# Tuning a minibinder against an iron-sulfur cluster assembly protein

The binder in this tutorial covers a patch of strands and neighboring loops on an iron-sulfur cluster assembly protein. The patch has exposed hydrophobic side chains, flanked by lysines and by a loop containing proline and cysteine.

Target sequence: MSSIQNISTSNHISKVDSKYAKQVIDHFTNPRNVGKFDDLSMVGTGMVGAPACGDVLKLQLKVNDKGIVEDSKFKTFGCGSAIASSSLASEMVRGKTLDECLKITNKDIAGQLALPPIKLHCSMLAEDAIKMAVSDIKNKLKSTA

Starting binder, 67 residues: SPFTLEEIALIVKKGLEDYGPDDEDFQEMLKFFFKNFGIDKFSKEEIVKVFSKEDESLAKIYLKIFQ

The two are predicted to dock like this:
């Protein structure tokens, strides 16, 4: 009977686990910026995949004429950590210049989400999508300038 | 890529549940997935057979993308 009461003390472990997982759960169940842009003229697109886990991410960054990301959209299919990483990355890029977006790392994303080591490939995917989307819009801006 | 056709079918089924078969971005992501994740090593007959066994809508979206 007293060992069953120790399950109540494991609520502190549960709270730590809940705190550890809360940001993942929040971004997974309430993903931000899911969608697409119809007008792609000022939009950079990055499509990336992680073959080992079957995740695919399409990230779009919409920039203003000063090169600042004013909006972002994504779609993904794969694991919940991929959804959470993509959702957070889509928030992190808003209000940043393209060069500032390139400084966002998998460590920044994984750290904010408190991803366990086995899920770090999901934050790598998000970083790669940012890099590819930035490269795409930079090329578009060169072509239209 | 180490995925069996059965595993691929389940991955695609999850995406169908999230986006539906007519979402253009989902279709684009599926093309990318099939091209890069080793599905081309299987024959169309094998893919359709396994996908149909899992869910007929999987075979339909595969054939729609690769007709």
């Amino acid at each position: 009977m007293s060992s069953i009461q120790n399950i109540s003390t494991s609520n502190h472990i549960s709270k730590v686990d809940s705190k550890y997982a809360k940001q993942v759960i929040d971004h997974f169940t309430n993903p931000r910026n899911v969608g697409k842009f119809d007008d792609l003229s000022m939009v950079g697109t990055g499509m990336v995949g992680a073959p080992a886990c079957g995740d695919v991410l399409k990230l779009q960054l919409k920039v203003n004429d000063k090169g600042i990301v004013e909006d972002s959209k994504f779609k993904t299919f794969g694991c919940g950590s991929a959804i959470a990483s993509s959702s957070l990355a889509s928030e992190m890029v808003r209000g940043k210049t393209l060069d500032e977006c390139l400084k966002i790392t998998n460590k920044d994303i994984a750290g904010q989400l408190a991803l366990p080591p086995i899920k770090l490939h999901c934050s790598m995917l998000a970083e790669d999508a940012i890099k590819m989307a930035v490269s795409d819009i930079k090329n578009k801006l060169k072509s239209t300038a | 890529s180490p995925f069996t056709l059965e595993e691929i079918a389940l991955i695609v089924k999850k995406g169908l549940e999230d986006y539906g078969p007519d979402d253009e971005d989902f279709q684009e992501m599926l093309k990318f997935f099939f091209k890069n994740f080793g599905i081309d090593k299987f024959s169309k007959e094998e893919i359709v057979k396994v996908f149909s066994k899992e869910d007929e809508s999987l075979a339909k979206i595969y054939l729609k993308i690769f007709q």

All structures and binding outcomes here are computed, and none has been tested by experiment.

At the start, the binder's second helix lays Phe26, Met29, Leu30, Phe32 and Phe33 across a surface that includes target Met47, Val56 and Phe77. Binder Asp23, Glu24, Asp25 and Glu28 form salt bridges among target Lys36, Lys58 and Lys75. From the first helix, binder Ile11 meets target Phe77, and binder Tyr19 hydrogen-bonds to the backbone of target Thr76. Binder Phe3 and Phe37 rest against the loop around target Pro51.

Every mutation is in the binder, and each variant is built on the best design so far.

## 1. F26W, M29K and F37Y

Q: Could F26W, M29K and F37Y weaken the interaction with the target?

A: Yes, they are predicted to weaken it, so the starting design stays. Before mutation, binder Phe26 and Met29 both touch target Phe77, while binder Phe37 lies against target Pro51 and Val56. The variant cannot be placed reliably. Burying a charged lysine is a plausible cause, but these second-helix mutations are not separated here.

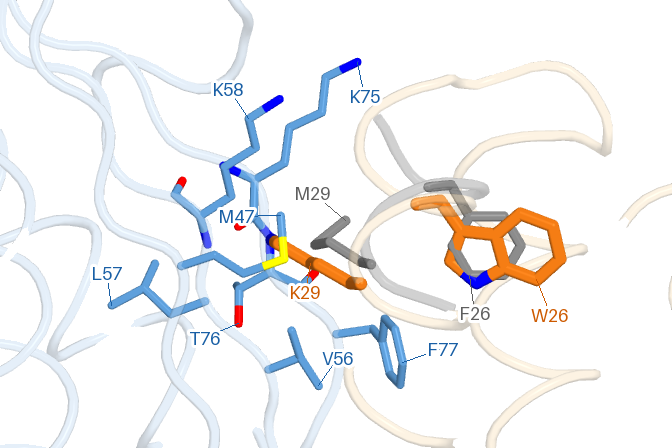
M29K and F26W laid onto the earlier design's pose, with old side chains gray, new ones orange and target residues, including Met47, Val56 and Phe77, blue. Here and below, any dashes link polar atoms that lie close in one sampled model; the description keeps to bonds found in a majority of the models.

## 2. F3L, F37N and S57N

Q: If F3L, F37N and S57N were adopted, would they be worth keeping for binding?

A: Not especially; predicted binding barely changes, and they are set aside. Binder Leu3 and Asn37 only graze target Pro51, where the phenylalanines sit snugly. Binder position 57, in the fourth helix, has no stable target contact either way. The rings at this edge may therefore be dispensable.

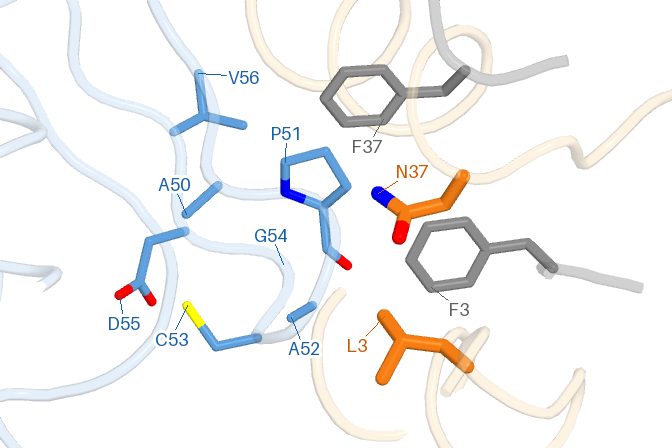
F37N and F3L beside the target stretch from Ala50 to Val56.

## 3. D25E

Q: Is the D25E variant a poorer binder than the best design so far?

A: Yes, it is predicted to be poorer and is dropped. Binder Asp25, in the second helix, forms salt bridges with target Lys58 and Lys75 and lies against target Lys36. Glutamate keeps the charge and adds just one methylene group, yet no dependable binding arrangement emerges. This suggests that reach matters here as well as charge.

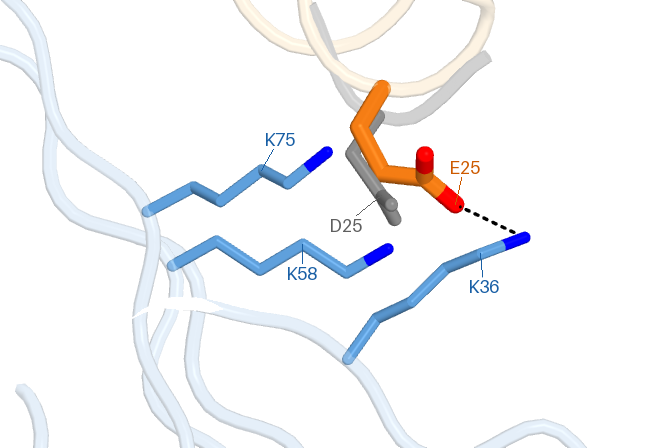
D25E with target Lys36, Lys58 and Lys75.

## 4. I11Q, M29H and F33M

Q: Is binding better after I11Q, M29H and F33M, or not?

A: It is computed to be worse, so the starting design remains. Binder Ile11, Met29 and Phe33 all gather around target Phe77, and the variant's placement is uncertain. Polar glutamine and histidine probably suit this oily surface poorly, although no single mutation can be blamed.

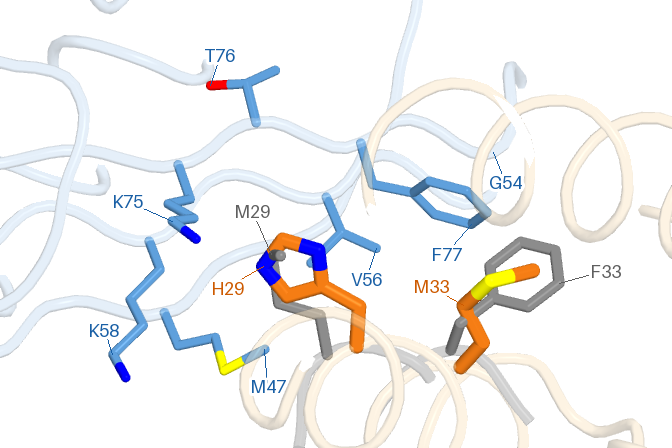
M29H and F33M near target Met47, Val56 and Phe77.

## 5. F3L and L58V

Q: If the binder carried F3L and L58V, would its binding get stronger?

A: Yes, it is expected to strengthen, and both mutations carry forward. Binder Phe3, in the opening loop, presses against target Pro51, Cys53 and Gly54, whereas leucine only brushes that region. Binder position 58, in the fourth helix, makes no lasting target contact before or after. The contacts do not explain the gain.

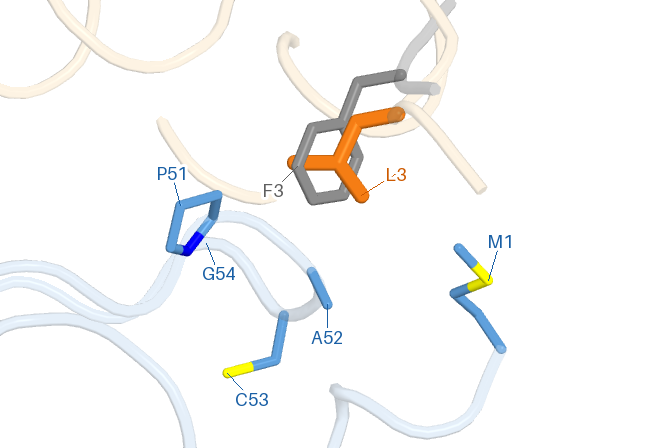
F3L beside target Pro51, Ala52, Cys53 and Gly54.

## 6. F32D

Q: Can you tell me whether F32D improves or worsens binding?

A: It greatly worsens predicted binding and is discarded. Binder Phe32, in the second helix, covers target Met47, Val48 and Val56. With aspartate, the binder has no convincing position on the target. The likely reason is that a small, charged group loses the ring's hydrophobic contact and is costly to pull out of water.

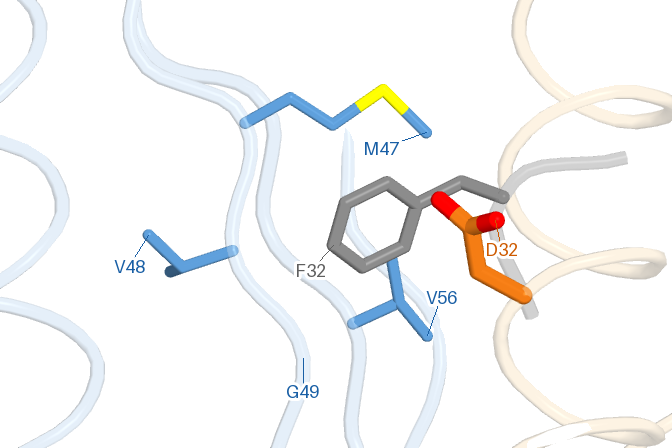
F32D with target Met47, Val48, Gly49 and Val56.

## 7. D18R

Q: Could D18R weaken the interaction with the target?

A: Unlikely; predicted binding stays similar, and the variant is not kept. Binder Asp18, in the first helix, has no regular partner on the target. The longer arginine just reaches target Phe28, Thr76 and Ile83, while the salt bridge from binder Glu24 to target Lys36 disappears. The gain and loss may offset each other.

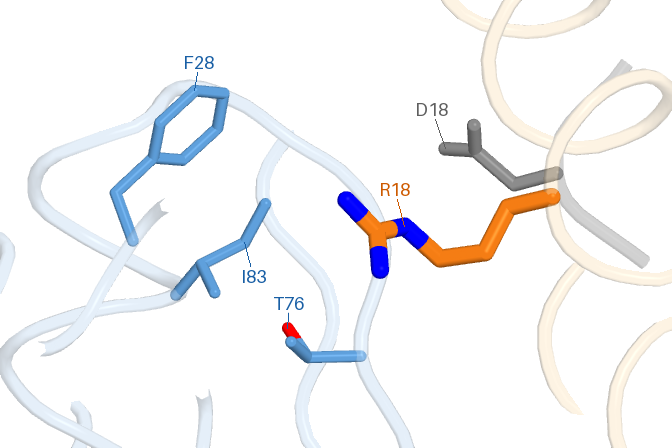
D18R near target Phe28, Thr76 and Ile83.

## 8. D18R, N36E and K64L

Q: If D18R, N36E and K64L were adopted together, would they be worth keeping?

A: Yes, modeled binding improves, and all three carry forward. Binder Arg18 again skims the area around target Ile83. In the binder's second helix, Glu36 gains a contact with target Pro51, as does Phe33. Binder position 64, in the fourth helix, stays off the interface. Since D18R alone is neutral, N36E or K64L presumably contributes, perhaps in concert with it.

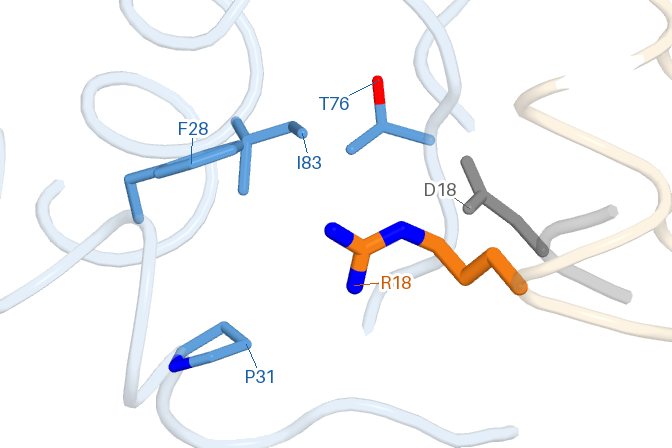
D18R with target Phe28, Pro31, Thr76 and Ile83.

## 9. F66M

Q: Is the F66M variant a poorer binder than the best design so far?

A: No, it is predicted to be better, and F66M is kept. Neither phenylalanine nor methionine at this fourth-helix position touches the target consistently, so the contacts offer no explanation. A flexible methionine might help the binder's own helices settle together, but that is conjecture.

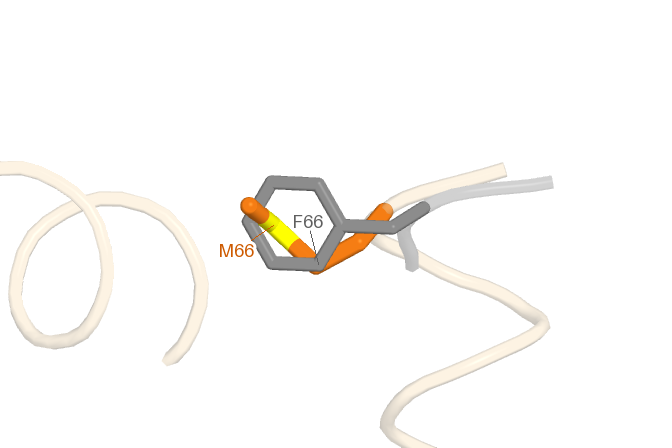
F66M, with no target residue close enough to be drawn.

## 10. I11Y, F26I and E36Y

Q: Is binding better after I11Y, F26I and E36Y, or not?

A: It is predicted to be far worse, and none is kept. Binder Tyr11 meets target Gly78 and Cys79 in place of Phe77, a ring that binder Ile26 hardly reaches. Binder Tyr36 touches target Gly49 and Pro51, but binder Phe33 loses that proline. Uncovering target Phe77 may outweigh the new contacts, though the mutations' separate effects are unknown.

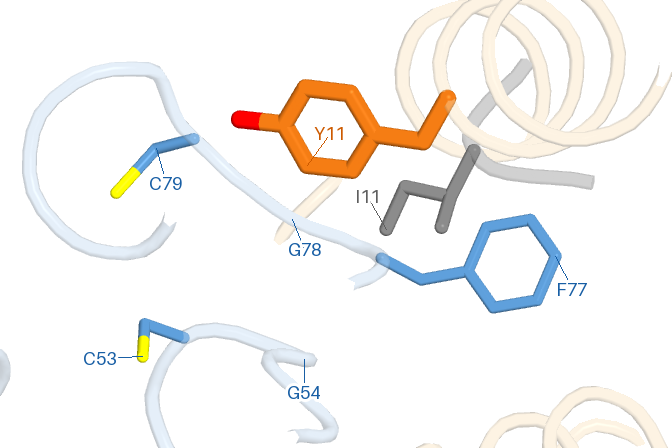
I11Y beside target Phe77, Gly78 and Cys79.

## 11. M29K

Q: If the binder carried M29K alone, would its binding get stronger?

A: No, it is expected to weaken sharply, so methionine stays. Binder Met29 lies at the center of the interface, among target Met47, Val56, Lys58, Lys75, Thr76 and Phe77. The lysine variant yields no trustworthy complex. Its positive charge would probably be both buried and close to the target's lysines. This mutation could by itself account for the first variant's decline.

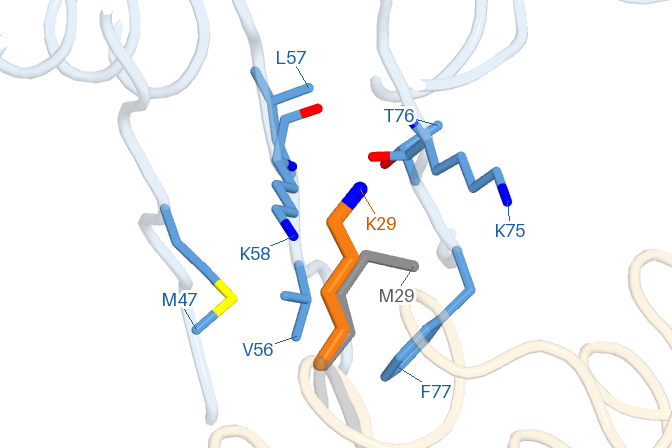
M29K laid onto the earlier design's pose, among target Met47, Val56, Lys58, Lys75 and Phe77.

## 12. R18I, E36Q and D40E

Q: Can you tell me whether R18I, E36Q and D40E improve or worsen binding?

A: They worsen computed binding and are dropped. Binder Arg18 by now rests on target Ile83, a contact that isoleucine loses. Binder Gln36 still meets target Pro51, and binder loop position 40 has no persistent target contact in either form. Losing arginine's reach may matter, but so may the altered charges.

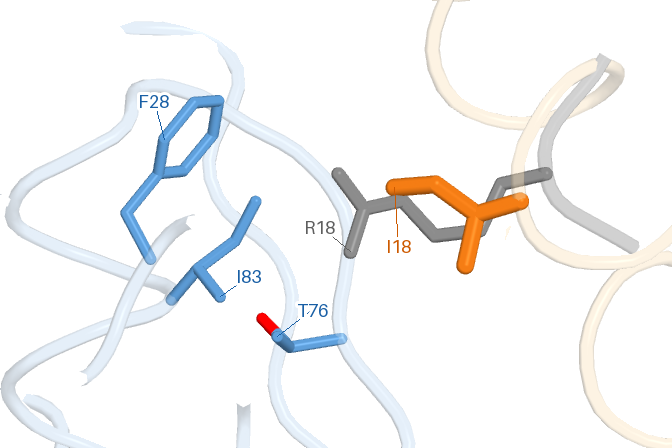
R18I near target Phe28, Thr76 and Ile83.

## 13. F37Q

Q: Could F37Q weaken the interaction with the target?

A: Unlikely; it is predicted to strengthen it, and F37Q carries forward. Binder Phe37, in the second helix, now only grazes target Pro51, whereas glutamine hydrogen-bonds to that residue's backbone. Binder Ile11 gains target Gly78 and Cys79, and binder Glu36 gains target Gly49. Meanwhile, binder Leu3 eases off target Ala52, and binder Phe33 off target Pro51. An amide that can reach the backbone seems more useful here than a loosely seated ring.

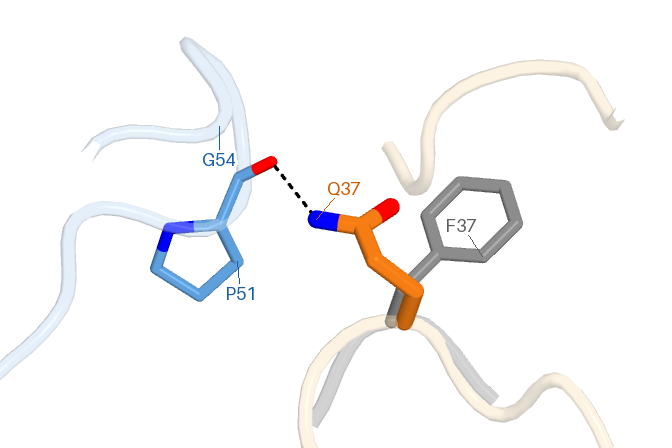
F37Q beside target Pro51 and Gly54.

## 14. F32W

Q: If F32W were adopted, would it be worth keeping for binding?

A: No, predicted binding declines steeply, so phenylalanine stays. Binder Trp32 retains the contacts with target Met47, Val48 and Val56 and adds target Gly49. However, binder Glu36 loses that glycine, and binder Ile11 loses target Gly78 and Cys79. The larger ring may shift the binder and spoil the fit elsewhere.

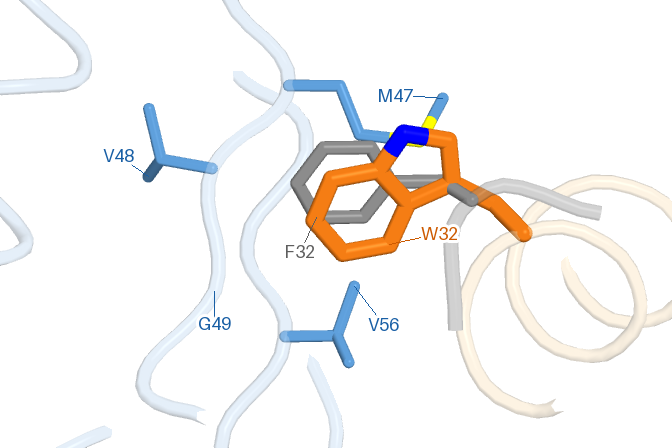
F32W with target Met47, Val48, Gly49 and Val56.

## 15. E7K and D23R

Q: Is the variant with E7K and D23R a poorer binder than the best design so far?

A: Yes, it is predicted to be far poorer and is discarded. Binder Asp23, in a loop, forms a salt bridge with target Lys75, while binder Glu7, in the first helix, has no fixed target partner. Where the variant would sit is unclear. Repulsion between binder Arg23 and target Lys75 is plausible, but neither charge reversal is tested alone.

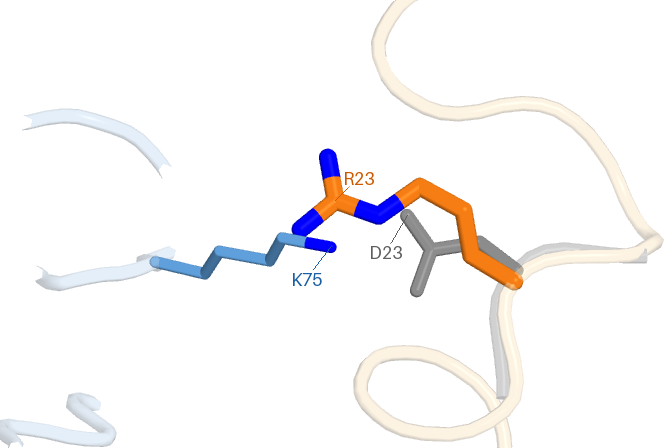
D23R with target Lys75.

## 16. L3R and I11V

Q: Is binding better after L3R and I11V, or not?

A: It is computed to be much worse, and neither is kept. Binder Arg3 hydrogen-bonds to the backbone of target Cys53, which leucine only brushes. Binder Val11 holds target Phe77 but loses target Gly78 and Cys79. The shorter valine, the charged arginine or both could be responsible.

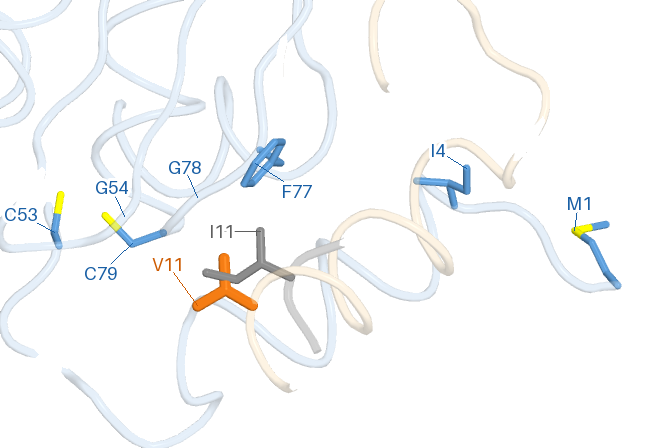
I11V near target Cys53, Phe77, Gly78 and Cys79.

## 17. L3Y

Q: If the binder carried L3Y, would its binding get stronger?

A: No, it is expected to weaken greatly, so leucine stays. In place of leucine's light touch, binder Tyr3 presses on target Cys53 and hydrogen-bonds to its backbone. Yet binder Ile11 loses target Gly78 and Cys79, and binder Met29 loses target Met47. A closer grip at this edge may pull the central contacts out of position.

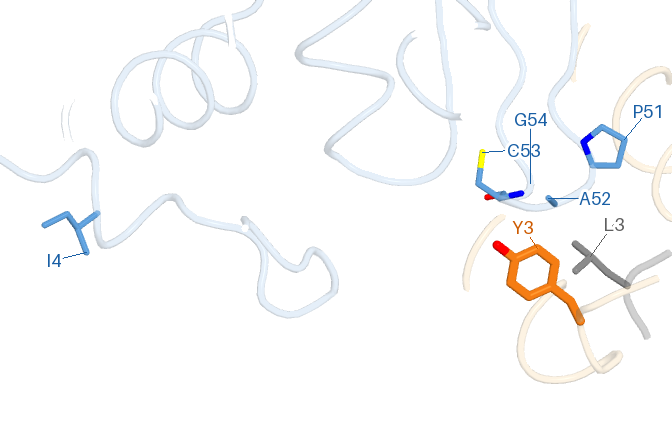
L3Y beside target Pro51, Ala52, Cys53 and Gly54.

## What this target wants from a binder

The best design overall is variant 13, which carries F3L, D18R, N36E, F37Q, L58V, K64L and F66M. It is predicted to bind far better than the start, and its interface is modeled with confidence.

Final sequence: SPLTLEEIALIVKKGLERYGPDDEDFQEMLKFFFKEQGIDKFSKEEIVKVFSKEDESVAKIYLLIMQ

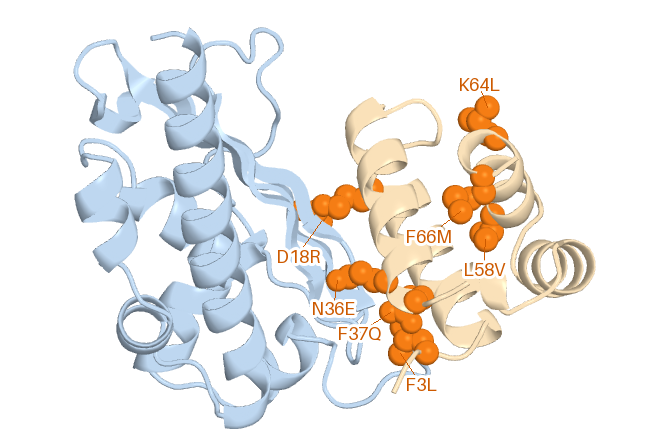
The whole final complex, with the target pale blue, the binder pale orange and side chains that differ from the start as orange spheres.

The predictions favor a closely fitted hydrophobic center. Binder Ile11, Phe26, Met29, Leu30 and Phe33 surround target Phe77, while binder Phe32 covers target Met47, Val48 and Val56. The clearest evidence is at binder position 29, where methionine far outperforms lysine, and position 32, where phenylalanine far outperforms both aspartate and tryptophan.

Facing target Lys58 and Lys75, they favor acidic binder residues: Asp23 and, in particular, the short Asp25. Binder Glu28 and Tyr19 also supply polar contacts in the final design, although neither is varied. At the rim, the favored combination puts binder Arg18 on target Ile83, binder Glu36 and Gln37 at target Pro51, and a lightly touching leucine at binder position 3.

The predictions argue against charge in the hydrophobic center, extra bulk at binder position 32, positive residues facing the target's lysines, and new hydrogen bonds to target Cys53 that come at the expense of packing elsewhere.